# Designing a minibinder for a DUF503 domain-containing protein

How does a helix grip a surface that offers so few large side chains to hold? The site on this target, a DUF503 domain-containing protein from Actinomycetota, is a set of strands rich in alanine, valine, glycine and serine, bordered by loops. A binder must cover its nonpolar patches without crowding them and find partners for the polar groups it buries.

Target sequence: MEAAAMRFELSIPATRSLKEKRSVLRPVVEGLRKTASYSVAEVDHHDLWRRAGLGVALVATNRRELERLMQRAEHYLDRRSEVDVTEVLISYLDHPEPGLR

Starting binder, 72 residues: MSDEELDRLDEWRLIQYLLAIDAFRRAYARLLARGDPEDEEEREEIARWIPHLRRQAAEVRERLRRRRARRS

Folding the sequences together gives this model.
Amino acid sequence: MEAAAMRFELSIPATRSLKEKRSVLRPVVEGLRKTASYSVAEVDHHDLWRRAGLGVALVATNRRELERLMQRAEHYLDRRSEVDVTEVLISYLDHPEPGLR
Amino acid sequence: MSDEELDRLDEWRLIQYLLAIDAFRRAYARLLARGDPEDEEEREEIARWIPHLRRQAAEVRERLRRRRARRS
């Protein structure tokens, strides 16, 4: 199995409150979760109404499938008009419990 | 990850690590639900990973709770 974590820096230019930000992000996050078996959460900028740090973690059977799913997540967010992706950070992960030595 | 390594992570990295644990747990659950793998020994190993990942997630959540309480 291959794993990765992605951090998307999002600009949300039309929001005027944290409540409005949440209303914009909720369908974006839920839509992403329905696209594939991604683990998705807001990971930064919780107190900022025009920015969000969105974390996406995924596991695939091999590196090719992993990269396909990563590209799919990027494409999904690039298609959303309500958010602008300003930066993508990618980290390939070991198993969360690497006790096998 | 060791307790010392977890203590060094900032909040967003802890959340990212929690997402990774959740992603692995979901992947293993899907394999078992499909009847994969067919090898019983491999299935038992995967089944042992799930409770380990739950414990690890609980530890990360507790660290996040403590850090947030210090800010309150």

All structures and outcomes here are computed, and none is measured. Each round mutates the parent, meaning the best design so far. Residues belong to the binder unless identified as the target's.

1. F24 in helix 1 lies against target A3, V59 and D94 to P96, while L53 in helix 2 touches target P96. Is F24A/L53N a predicted upgrade over the parent? No, it is a downgrade, with no reliable placement on the target. Losing nonpolar surface probably hurts, though the two effects cannot be separated.

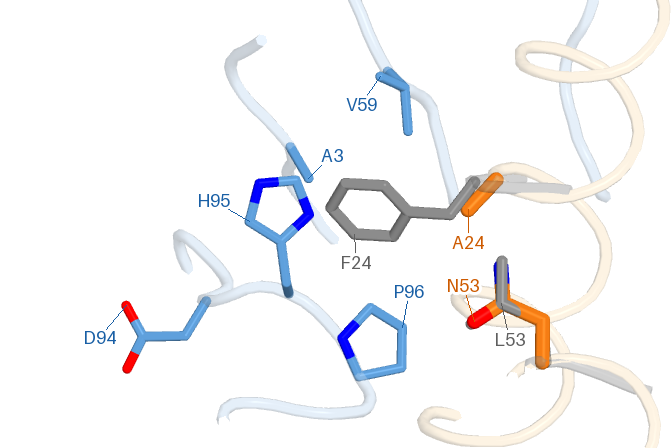
F24A/L53N overlaid on the parent's pose near target A3, V59 and D94 to P96, with old side chains gray, new ones orange and target residues blue. In every panel, a dashed line is a polar contact in that particular model; the text counts only contacts that most of the models share.

2. In helix 1, L19 covers target S39, V40, A41 and G55, and R30 hydrogen-bonds to target S37. How does L19E/R30S fare in the prediction? It fares worse, and its position is uncertain. Burying a carboxylate against uncharged strands may be costly, and serine may be too short to replace arginine.

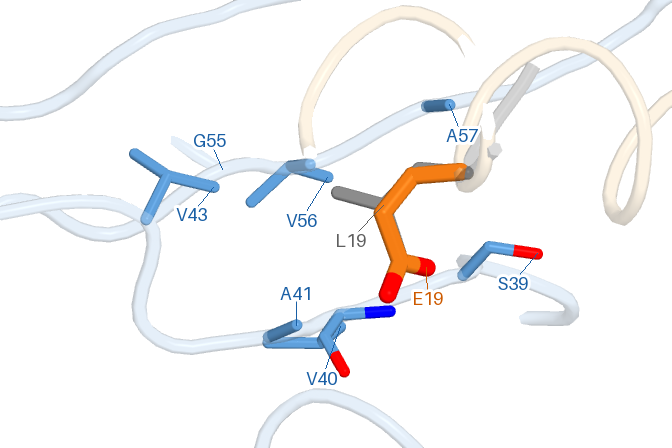
L19E overlaid on the parent's pose near target S39, A41 and G55.

3. A23 in helix 1 sits against target A57 and L58. Does predicted binding go down with A23Y? Yes, it does, and no dependable binding mode emerges. The helix likely passes too close to the strand here to admit an aromatic ring.

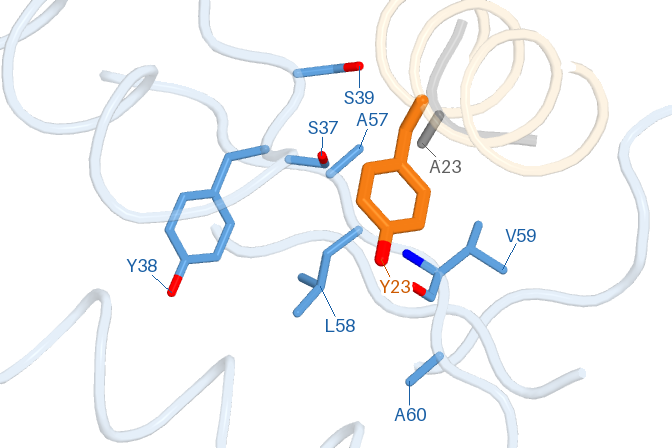
A23Y overlaid on the parent's pose near target A57 and L58.

4. L19 covers the patch around target S39, while R26, also in helix 1, only grazes target Y38 and S39. Is L19T/R26Q an upgrade in the model? Yes, a large one, and it becomes the parent. T19 touches target S39 and A57, with a backbone hydrogen bond to S39; Q26 remains peripheral. The binder shifts, bringing E42 and E45 onto target M1, while F24 leaves target H95 and P96 and A27 slips from target V59. This repositioning may explain the gain, which neither mutation can claim alone.

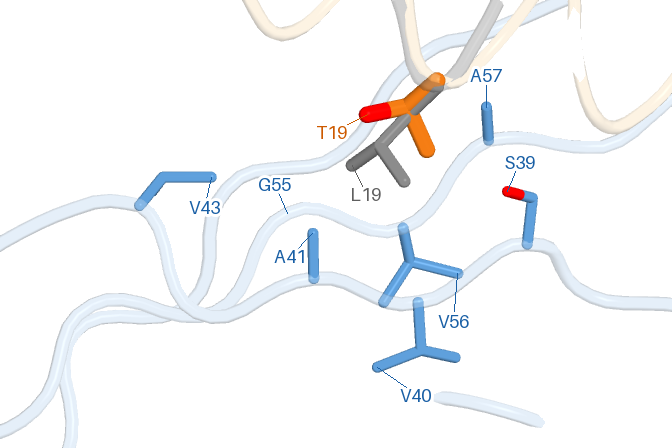
L19T beside target S39, A41, G55 and A57.

5. In helix 1, L9 has no lasting target contact and A27 just brushes target V59. How is L9E/A27L predicted to fare? It fares better, and both mutations carry forward. L27 reaches target M1, W12 gains target G55, and E9 stays clear of the interface. Leucine may fill spare room while glutamate suits a solvent-facing position.

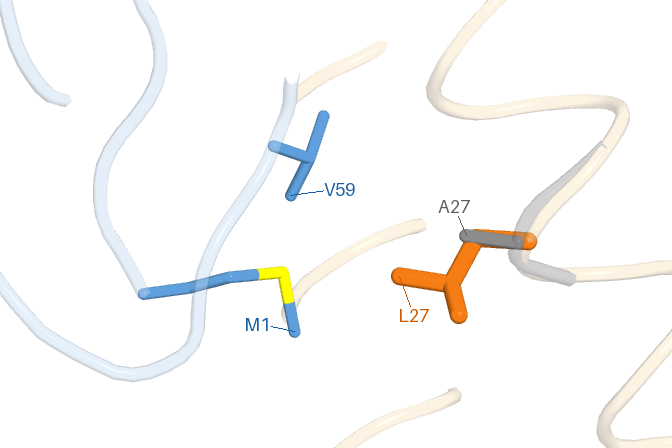
A27L beside target M1 and V59.

6. A23 rests on target A57. H52 in helix 2 touches target H95 and P96 and hydrogen-bonds to the backbone of target D94. Does A23V/H52Y lower predicted binding? Yes, sharply, leaving no trustworthy arrangement. Branched valine may crowd the strand, or tyrosine may fail to reproduce histidine's hydrogen bond.

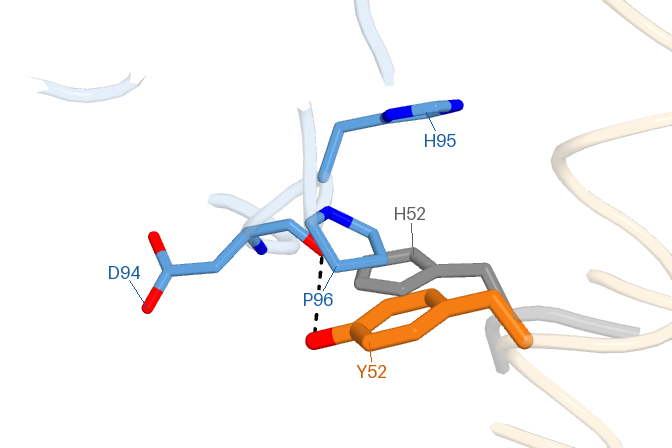
H52Y beside target D94, H95 and P96.

7. D22 in helix 1 touches and hydrogen-bonds to target S39. E45 in helix 2 lies against target M1 and bonds to its backbone. Is D22E/E45S a predicted upgrade? No, it is a large downgrade. Both hydrogen bonds disappear: E22 hardly meets target S39, although S45 still touches target M1. R48 also loses target P96. Side-chain length plausibly matters at one or both positions.

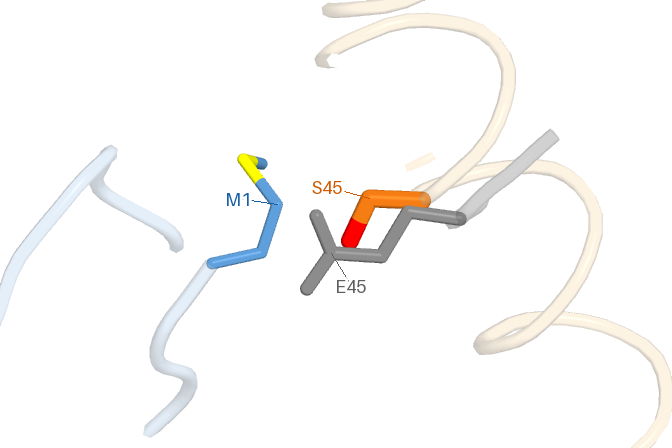
E45S beside target M1.

8. A23 faces target A57, and E42 in helix 2 contacts target M1. How does A23L/E42M fare in the model? It fares much worse, and the complex is poorly defined. M42 may contribute, but tyrosine, valine and leucine at 23 have now all appeared in losing variants, suggesting a tight space.

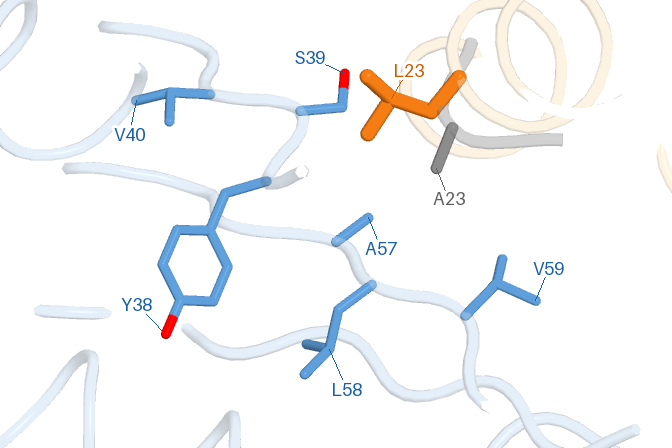
A23L overlaid on the parent's pose near target S39, A57 and V59.

9. Q16 in helix 1 lies over target A5. Is binding expected to drop with Q16L? Yes, steeply. L16 keeps target A5 and adds target G55, but W12 loses its own contact with that glycine. The branched leucine may displace the tryptophan, and it also removes an amide capable of hydrogen bonding.

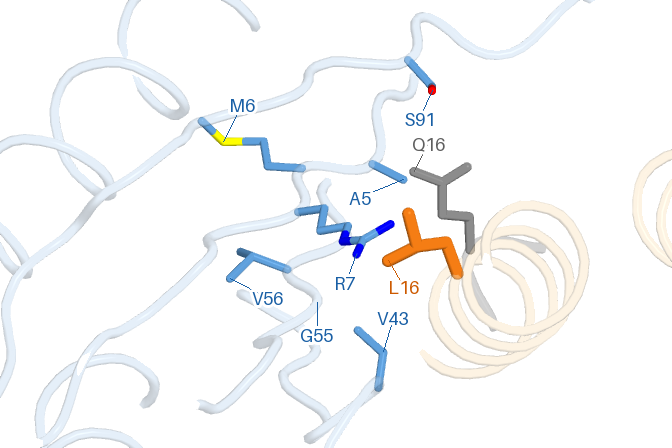
Q16L beside target A5, G55 and S91.

10. W12 in helix 1 spans target R7, V43 and G53 to G55. W49 in helix 2 covers target A3 and L93 to P96. Is W12V/W49F a predicted upgrade? No, it is a major downgrade, without a convincing docked structure. Broad indole rings probably cover these patches better than smaller groups, though either replacement could cause the loss.

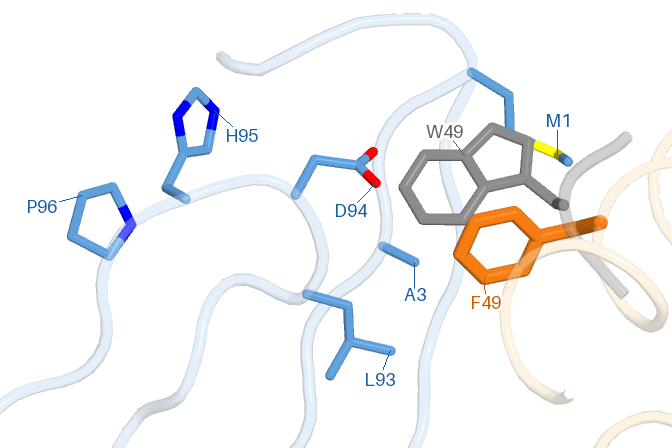
W49F beside target A3 and L93 to P96.

11. I15 in helix 1 leans on target V43. What does the model make of I15T? It fares far worse. T15 still touches target V43, and W49 even gains target M1, so the contacts alone do not explain the drop. A hydroxyl may be a poor substitute for hydrocarbon next to valine.

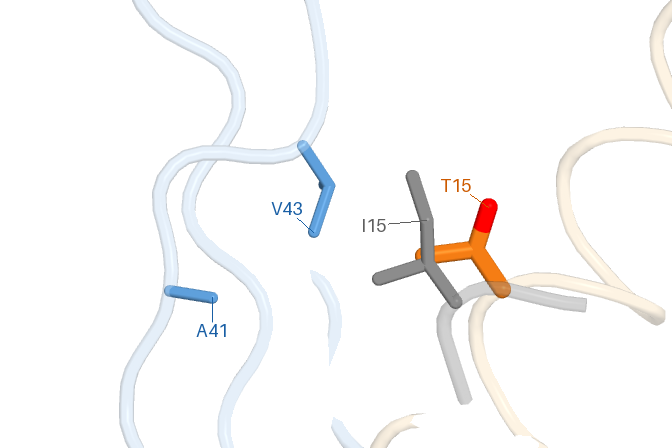
I15T beside target A41 and V43.

12. F24 sits among target M1, A3 and V59, and R48 in helix 2 touches target P96. Does predicted binding fall with F24L/R48S? Yes, by a wide margin, and the model cannot place the binder with confidence. Together with round 1, this hints that position 24 needs its ring, but both rounds include a second mutation.

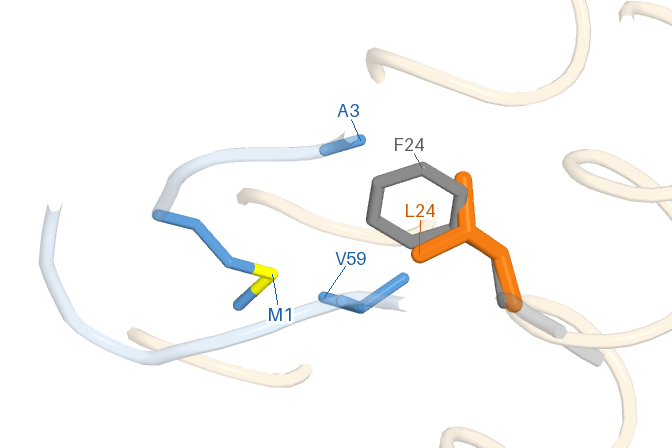
F24L overlaid on the parent's pose near target M1, A3 and V59.

13. E45 contacts target M1 and hydrogen-bonds to its backbone. Is E45D a computed upgrade? No, it is a downgrade. D45 keeps both interactions and adds a hydrogen bond to target H95, while W49 gains contact and a backbone bond with target M1. However, I46 loses target M1 and W12 loses target G55. The shorter side chain may pull the interface out of its better fit.

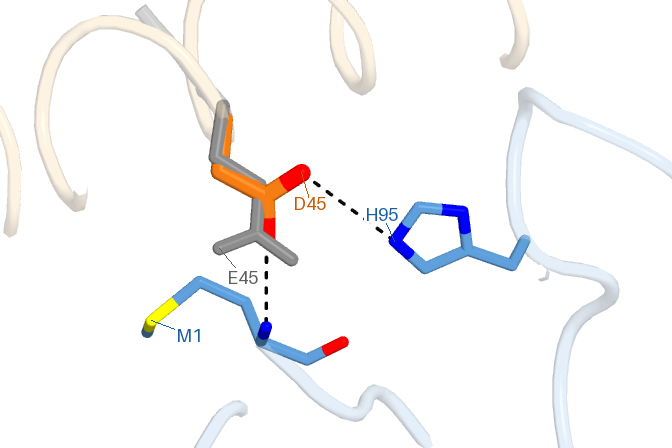
E45D beside target M1 and H95.

14. T19 touches target S39 and A57, with a backbone hydrogen bond to S39. How does T19L fare in the prediction? It fares better and becomes the parent. L19 keeps the bond and rests on target G55, while W12 gains target M6 and Q16 hydrogen-bonds to target S91. Leucine likely fills the space over glycine more fully. Since this restores the original residue, round 4's gain may owe more to R26Q than to threonine.

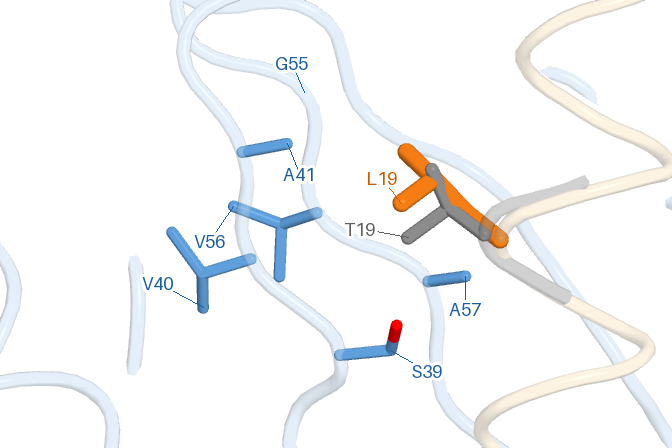
T19L beside target S39, G55 and A57.

15. Neither E9 in helix 1 nor P51 in helix 2 keeps a target contact. Does E9L/P51A reduce predicted binding? Yes, greatly, and the docking becomes uncertain. Contacts offer no explanation. Exposing leucine or removing proline's backbone constraint might alter the binder's own shape.

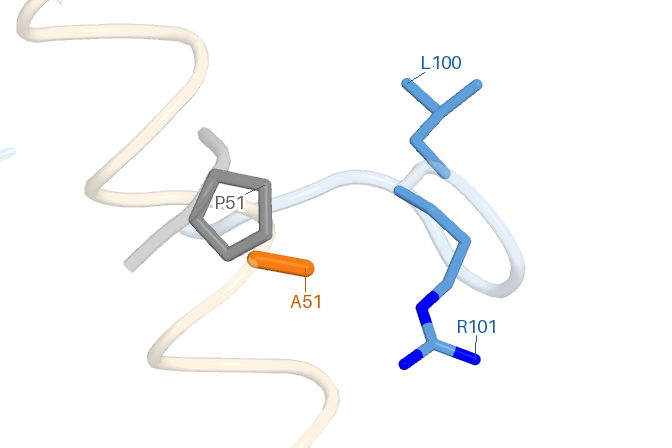
P51A overlaid on the parent's pose near target L100 and R101.

16. E42 and E45 both touch target M1, and E45 bonds to its backbone. Is E42R/E45I a predicted upgrade? No, it is a sideways move, so the parent stays. R42 scarcely reaches target M1, while I45 lies against it without the hydrogen bond. Nonpolar contact may compensate, which would fit the poorer showing of variants with serine or aspartate at 45.

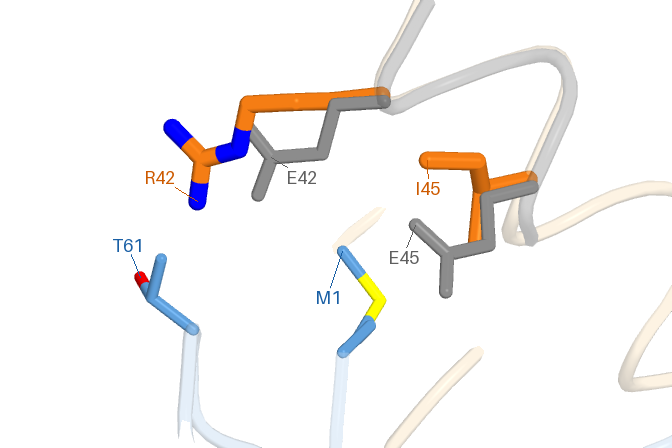
E42R/E45I beside target M1 and T61.

17. R30 hydrogen-bonds to target S37, and R48 now only skims target P96. How is R30K/R48D expected to fare? About equally, and the parent is retained. K30 loses the hydrogen bond, while D48 touches target P96 and R101 and forms a salt bridge with R101. The changes may cancel, or both edge positions may matter little.

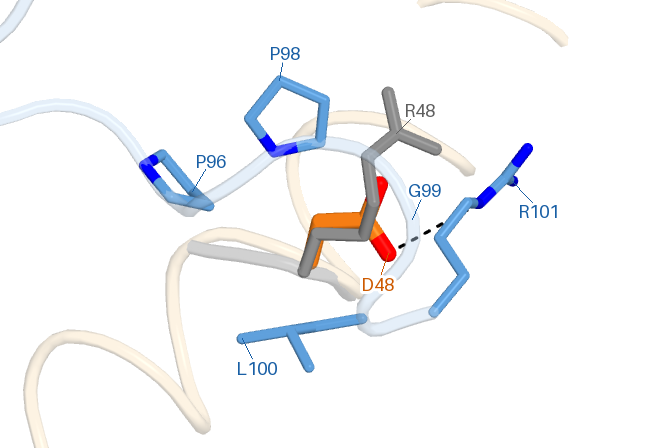
R48D beside target P96 and R101.

The best design overall comes from round 14. It carries L9E/R26Q/A27L and is predicted to bind far better than the starting binder, with a confidently modelled interface.

Final binder: MSDEELDREDEWRLIQYLLAIDAFRQLYARLLARGDPEDEEEREEIARWIPHLRRQAAEVRERLRRRRARRS

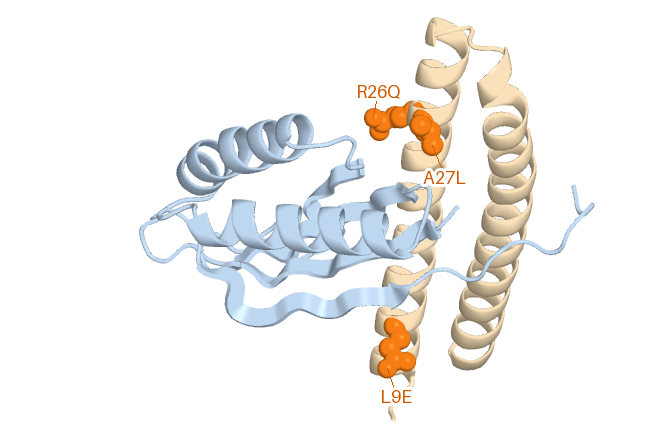
The final complex, with the target pale blue, the binder pale orange and side chains that differ from the start as orange spheres.

## What this target wants

Along the strands, the predictions favor nonpolar side chains sized to the available space: I15 against target V43, L19 over target G55, and a small A23 facing target A57. Glutamine is preferred to leucine at 16, where it can cover target A5 and bond to target S91. Larger aromatic groups appear to anchor the interface, although they are changed only alongside other mutations: W12 over target M6, R7, V43 and G55, F24 among target M1, A3 and V59, and W49 across target A3 and L93 to P96.

Around this core, the best model places L27 on target V59 and pairs D22 with target S39 and H52 with the backbone of target D94. Position 45 seems to need enough reach or bulk to meet target M1, as glutamate or isoleucine provides. Positions 30, 42 and 48 tolerate the paired changes in rounds 16 and 17. E9, Q26 and P51 are worth keeping despite little direct contact.

The predictions discourage bulk at 23, threonine at 15, charge at 19, smaller aromatic anchors and short polar residues at 45. They also warn against judging a mutation by its new contacts alone, since a gain at one position can come with losses elsewhere.